# Side-chain replacements in a minibinder against a DUF2695 protein

The target is a DUF2695 domain-containing protein from Bacteroidota.

Target sequence: MNNKDIRKQIRDELRFKALKEFQARLPMSQDQFKNLFDYLDLAFEHEKCNDDHALTIRFLNITGINNVEDVIKWLTDHNGFCDCEVLANVEEQFEFLWHV

Starting binder: GKLTPEQREEKMKRNREYARKALERLKERIREALENIPPGHPEVRRRIEELLREGEALYEEYDKILNSEGFLKMFKARRRIRKELFALIREVQ

Structure prediction before any mutation:
Amino acid sequence: MNNKDIRKQIRDELRFKALKEFQARLPMSQDQFKNLFDYLDLAFEHEKCNDDHALTIRFLNITGINNVEDVIKWLTDHNGFCDCEVLANVEEQFEFLWHV
Amino acid sequence: GKLTPEQREEKMKRNREYARKALERLKERIREALENIPPGHPEVRRRIEELLREGEALYEEYDKILNSEGFLKMFKARRRIRKELFALIREVQ
């Protein structure tokens, strides 16, 4: 095993650990977040962002999420200060979860 | 949720800078995918190369974006490229 193989193995292990920690701290499931991002994408075909979380809150209520305030706080902590930013800034932070 | 004109200007500046960086990160991801495609997938390689050209074209359109509708169109185009890229990566595992 050469140095390049060892570095790759270490990077993969660190990435997997970071993934597990990120998943463990989510305020709702990653599938619910995936559905949120798809909901916002479709909603923006007919509605506009009002610089708040109105569409996100509507999704959370429709989905039956009980900890709405925790989800909104988590989104704000991850650069999602409004519905536009949730789709534009937050979704890509999940991409390593859904891709190899 | 109404922003003052000053707050909206600052938000647009943040969004513009973030959008530029996000598109650069996406182009880097596409290049990494091209480097890591297993042998025997020329059709997947070709489609990922097309996504890179689409990302480059989108980057050239960035300077023409002057309003919120333009930024939204850019977010959706970037999102489509990103989702297609990762579907292709998943296809070749």

All structures and binding effects here are computed, not measured.

## Around target E92, E95 and H99

Trial 1 is F to E at position 86, in the binder's third helix. Compared with the starting design, the computed effect on binding is positive. F86 rests against target E95 and H99, whereas the glutamate only grazes target W98 and H99. Elsewhere, binder K11 gains contact with target E85 and binder R79 with target F37, while binder R82 lifts off target E92. The local contacts don't explain the improvement. This variant becomes the current lead.

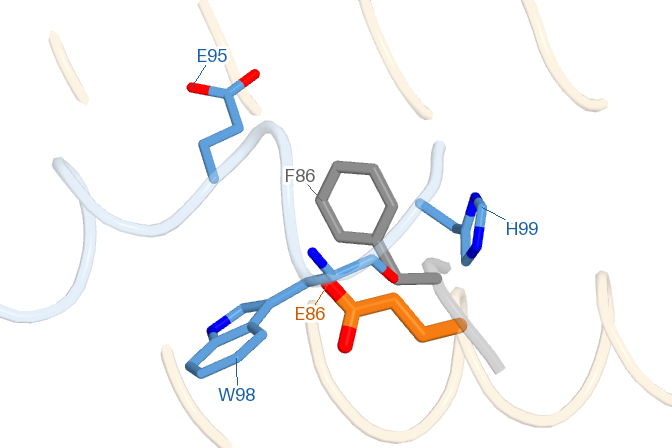
F to E at position 86, with the old side chain in gray, the new one in orange and target E95, W98 and H99 in blue. These views use one predicted model apiece and draw its polar contacts as dashes; the discussion ignores those that don't recur across predictions.

In trial 2, predicted affinity following R to N at position 25 turns out about unchanged. The arginine, in the binder's first helix, forms a salt bridge with target E92, while the short, neutral asparagine finds no lasting partner. New hydrogen bonds, from binder N15 to target E85 and binder Y18 to target N79, may offset the loss. The current lead keeps R25.

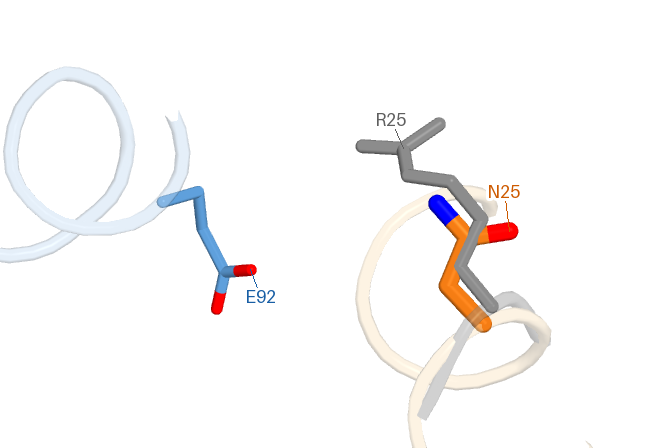
R to N at position 25, shown with target E92.

Trial 3, A to K at position 22, is worth a look because it is predicted to impair binding. The alanine only brushes target E92. Lysine lies against that residue and forms a salt bridge with it, as now does binder R78. However, binder Y18, a helical turn away, loses its packing and backbone hydrogen bond with target N89. The added charge pairing may not pay for disturbing this neighbour, and A22 stays.

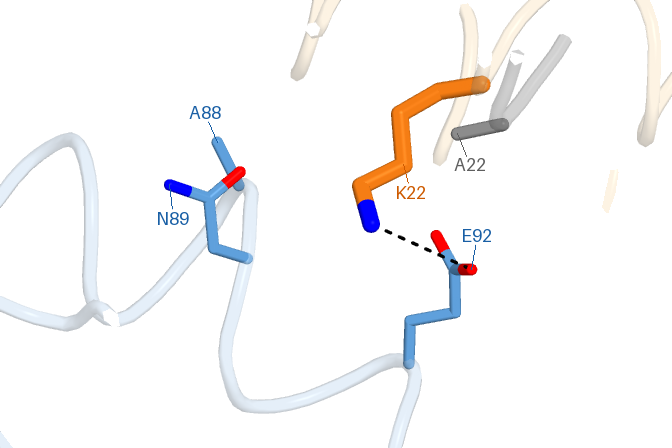
A to K at position 22, shown with target A88, N89 and E92.

## The acidic cluster at target D38, D41 and E91

Trial 4 is R to L at position 79, in the third helix. Against the current lead, it likely ties on predicted binding. The arginine makes salt bridges with target D38, D41 and E91 and also touches target F37 and L87. Leucine holds none of these contacts. Compensation may come from binder N15, which gains hydrogen bonds to target E85 and N89, and binder F71, which settles against target A88. R79 is retained.

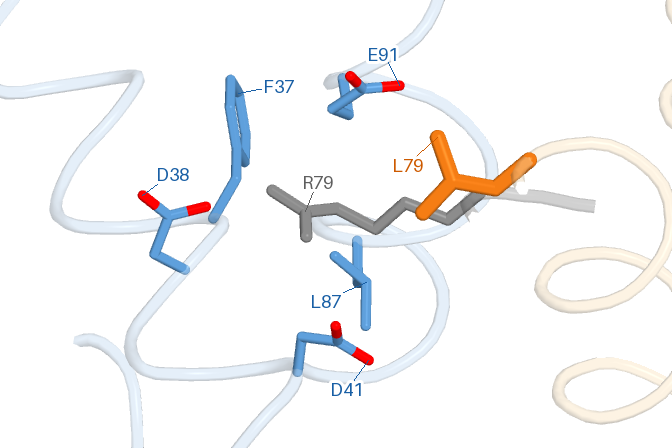
R to L at position 79, shown with target F37, D38, D41, L87 and E91.

## Along the target from D51 to H99

Trial 5 combines Y to M at position 18 with A to H at position 22, giving a predicted affinity gain. Methionine keeps the tyrosine's contact with target N89 but gives up its hydrogen bonds to the N89 backbone and target E92. Histidine reaches further than alanine, hydrogen bonding to target N89 and leaning on E92. A flexible nonpolar chain beside a compact polar ring may suit this patch, though neither replacement can be credited separately. Both enter the current lead.

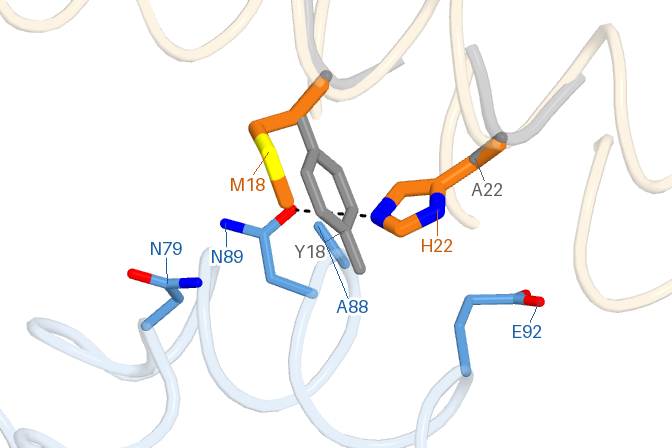
Y to M at position 18 and A to H at position 22, shown with target N79, A88, N89 and E92.

Trial 6 is K to L at position 11, early in the first helix, and it computes as strongly negative for binding. The lysine's salt bridge with target D51 disappears, and leucine sits against target E85 instead. Further along, binder R29 loses its salt bridge with target E95. A nonpolar side chain probably serves poorly among these carboxylates because it cannot balance their charge. The current lead keeps K11.

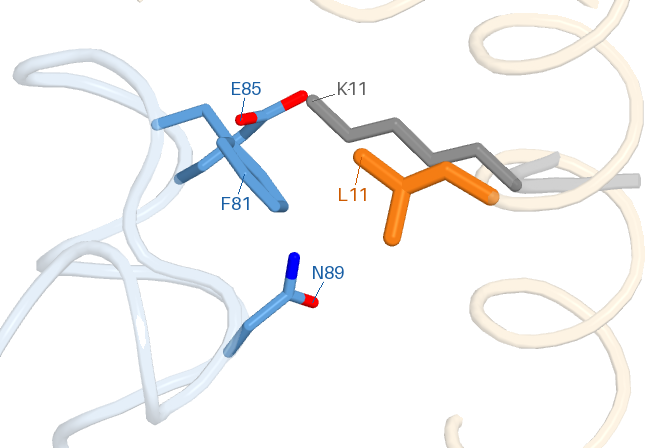
K to L at position 11, with the old binder laid onto the new pose beside target F81, E85 and N89.

In trial 7, modelled affinity after E to H at position 86 comes out about the same. The glutamate has no stable contact in the current lead, while histidine rests against target H99, and binder R29 gains a salt bridge with target E92. Neither phenylalanine nor histidine improves on glutamate here, which suggests that reaching H99 from this position is worth little. E86 stays.

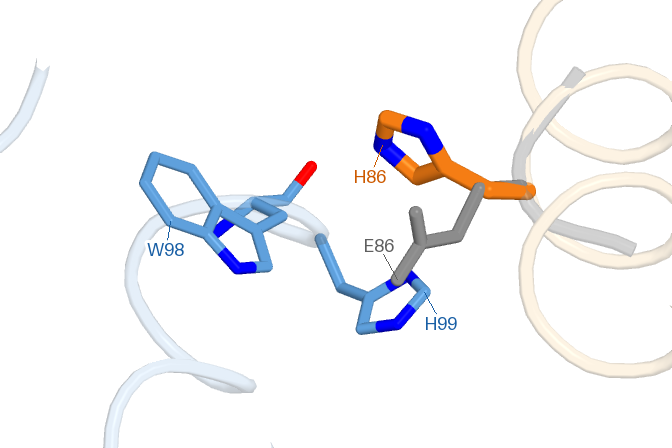
E to H at position 86, shown with target W98 and H99.

Trial 8, R to A at position 29, deserves attention because it sharply weakens predicted binding. This first-helix arginine lies along target E95, pairs with its charge and hydrogen bonds to target H99. Alanine is too short to do any of that. On the third helix, binder K76 and R79 also lose salt bridges with target D41 and D38, respectively, and new contacts from binder K11 and H22 do not make up the difference. R29 may help seat the whole binder, and it is retained.

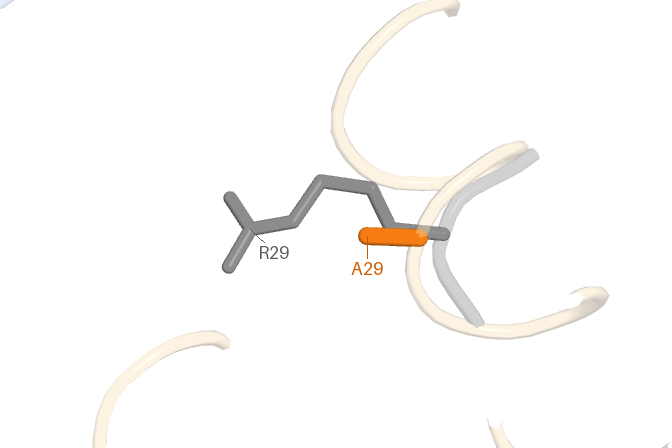
R to A at position 29, with the old binder laid onto the new pose.

## Target F44 and the neighbouring acids

Trial 9 is L to K at position 72, in the third helix. Against the current lead, it is predicted to win on binding. Leucine touches target F44, and lysine preserves that contact while adding a hydrogen bond to the F44 backbone. Its hydrocarbon stem can cover a ring while its amino group reaches a carbonyl, which plausibly explains the benefit. Nearby, binder F71 gains packing against target A88, and binder F75 against target F44 and C84. K72 is carried forward.

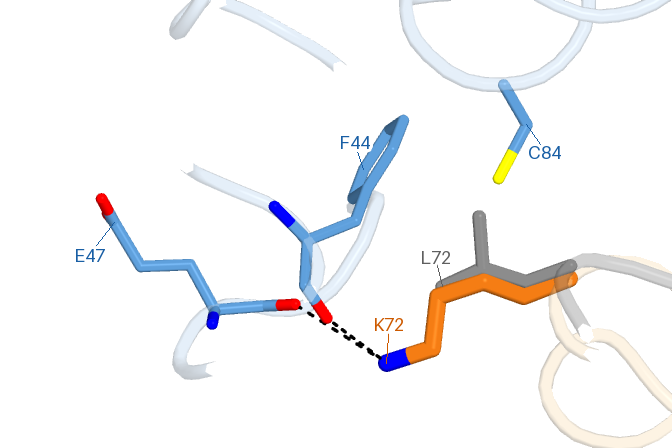
L to K at position 72, shown with target F44, E47 and C84.

In trial 10, R to N at position 79 gives a large loss of predicted affinity. In the current lead, the arginine bridges target D38, D41 and E91 and lies against target L87. Asparagine has neither its reach nor its charge, but the variant cannot be placed reliably on the target, so its contacts are unknown. R79 stays.

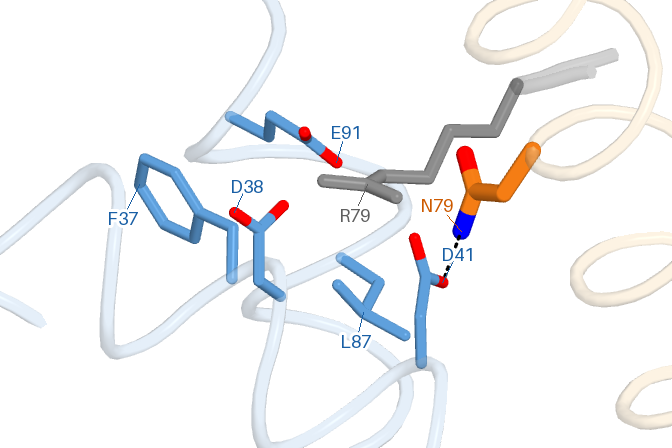
R to N at position 79, shown with target F37, D38, D41, L87 and E91.

Trial 11 is R to M at position 79, and the computed effect on binding is strongly negative. Methionine offers much of arginine's length without its charge, and again no dependable binding arrangement emerges. Lost charge cannot be the whole story, since leucine is tolerated in trial 4. The binder has since changed at positions 18, 22 and 72 and may now rely more on R79, which it keeps.

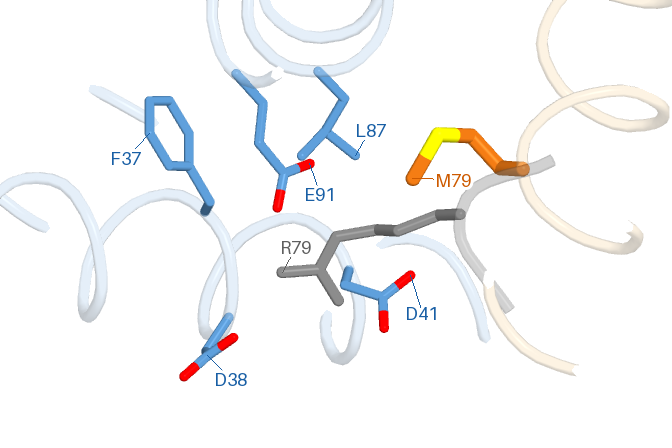
R to M at position 79, shown with target F37, D38, D41, L87 and E91.

## The target's C84–E95 stretch and D51 loop

Trial 12 pairs R to Y at position 25 with F to M at position 71, and predicted affinity turns out lower. Tyrosine touches target E95 but cannot reproduce the salt bridge that arginine now makes there. Methionine keeps the phenylalanine's contact with target C84 and loses target A88. Either loss could be responsible, and new hydrogen bonds from binder N15 to target E85 and N89 do not rescue the pair. Neither replacement is kept.

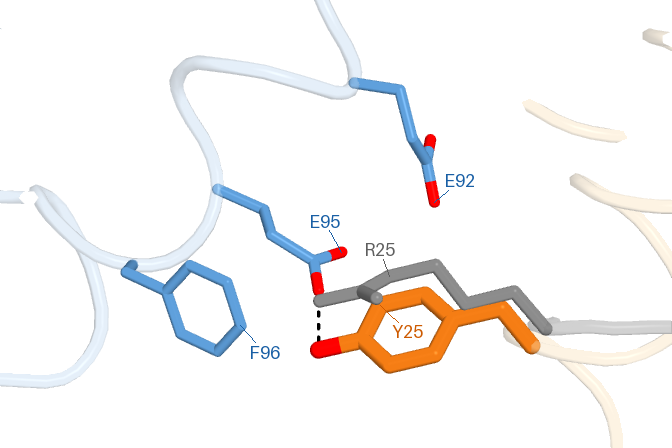
R to Y at position 25, shown with target E92, E95 and F96.

Trial 13, L to N at position 3, is informative because it hardly moves predicted binding. In the binder's N-terminal loop, leucine rests against target D51, whereas asparagine only skims it. Binder N15 again picks up hydrogen bonds to target E85 and N89. Nonpolar contact with an aspartate is probably of modest value and easily offset. The current lead keeps L3.

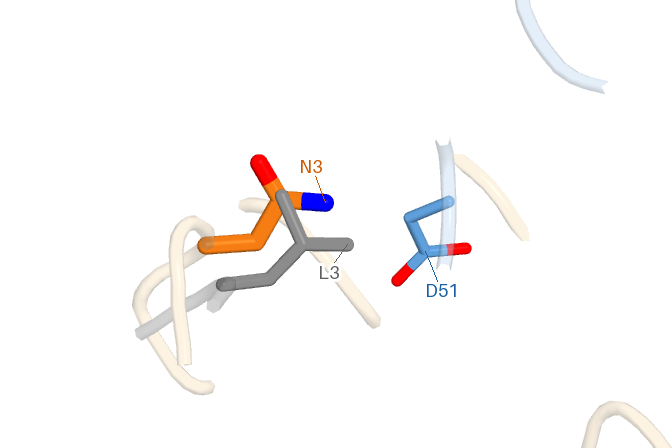
L to N at position 3, shown with target D51.

## Around target E91, N50 and K34

Trial 14 is R to H at position 79. Against the current lead, it is expected to lose heavily on binding. Histidine touches and hydrogen bonds to target D41, but the salt bridges with target D38, D41 and E91 are gone. Binder K76 also lets go of target D41, and binder F75 of target F44. In this background, a short, mostly neutral ring seems unable to hold the surrounding contacts together. R79 remains.

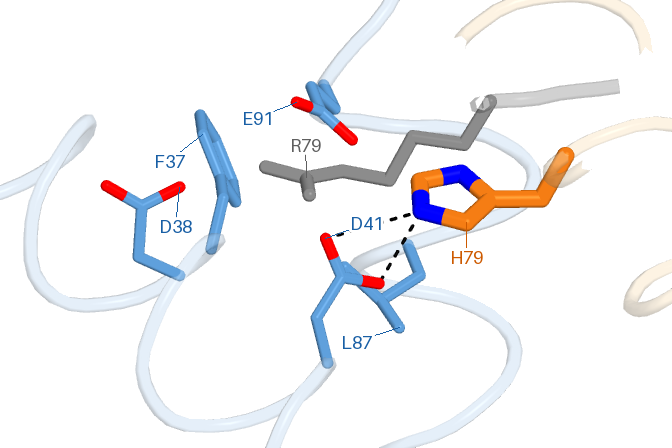
R to H at position 79, shown with target F37, D38, D41, L87 and E91.

In trial 15, G to M at position 1 leaves predicted affinity roughly at parity. Glycine makes a backbone-to-backbone hydrogen bond with target N50, while methionine has only glancing contact with target N50 and D51. Binder R25 gains a salt bridge with target E92. Chain ends tend to be mobile, so the lost bond may contribute little. G1 stays.

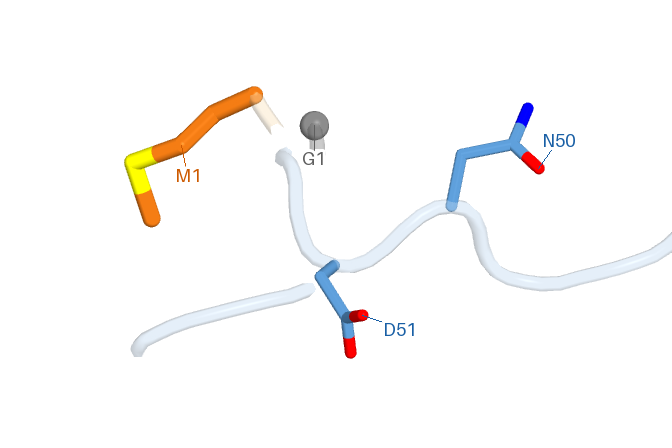
G to M at position 1, shown with target N50 and D51.

Trial 16 is R to Y at position 82, in the third helix, and relative to the current lead it computes as strongly negative for binding. The arginine's salt bridge with target E91 gives way to a tyrosine that hydrogen bonds to target E92 and lies against E92 and E95. The binder shifts, its F75 leaving target F44 and C84 and its R31 approaching the similarly charged target R11. Exchanging a charge for a bulky ring appears to unseat contacts well beyond the site. R82 is kept.

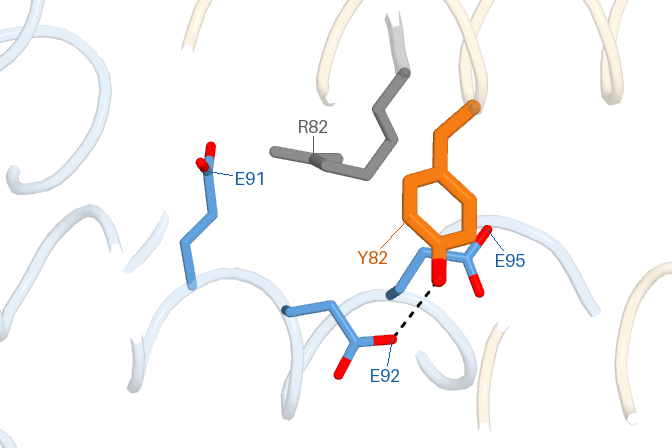
R to Y at position 82, shown with target E91, E92 and E95.

In trial 17, expected affinity following K to F at position 83 is about unchanged. This third-helix lysine forms a salt bridge with target D38 but also sits near the positive target K34. Phenylalanine merely brushes target D38 and E91. Removing an attraction and a repulsion together may roughly cancel out, and K83 stays.

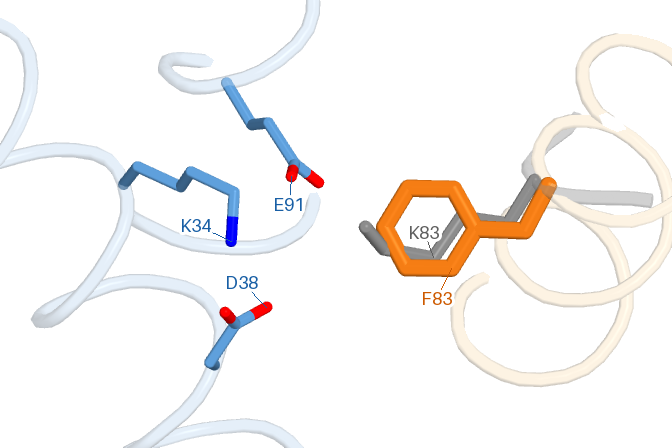
K to F at position 83, shown with target K34, D38 and E91.

## The interface as a whole

The best design overall comes from trial 9 and is predicted to bind far better than the start. It carries Y to M at position 18, A to H at position 22, L to K at position 72 and F to E at position 86.

Final binder: GKLTPEQREEKMKRNREMARKHLERLKERIREALENIPPGHPEVRRRIEELLREGEALYEEYDKILNSEGFKKMFKARRRIRKELEALIREVQ

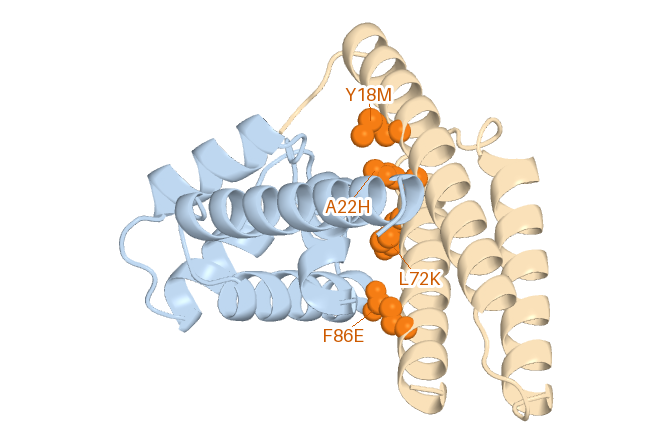
The whole final complex, with the target in pale blue, the binder in pale orange and side chains that differ from the start as orange spheres.

The predictions favor long, positive side chains placed against particular target acids: binder K11 at D51, R29 at E95, R82 at E91, and R79 among D38, D41 and E91. Every replacement tried at these positions carries a large predicted cost, except leucine at 79 in an earlier background.

They also favor combining packing with hydrogen bonding, through lysine at binder position 72 against target F44, and the binder's M18 and H22 together over target N89 and E92. Binder F71 and F75 supply aromatic contact around target C84 and A88, though neither is tested alone. Binder positions 1, 3, 25 and 83 each tolerate a replacement, and at 86 glutamate fares better than phenylalanine and about as well as histidine.

The changes to avoid, by these predictions, are neutralizing binder positions 11, 29, 79 or 82, placing lysine at 22 beside Y18, and combining Y25 with M71. Even on this acidic surface, an extra salt bridge may not be worth the neighbouring contacts it displaces.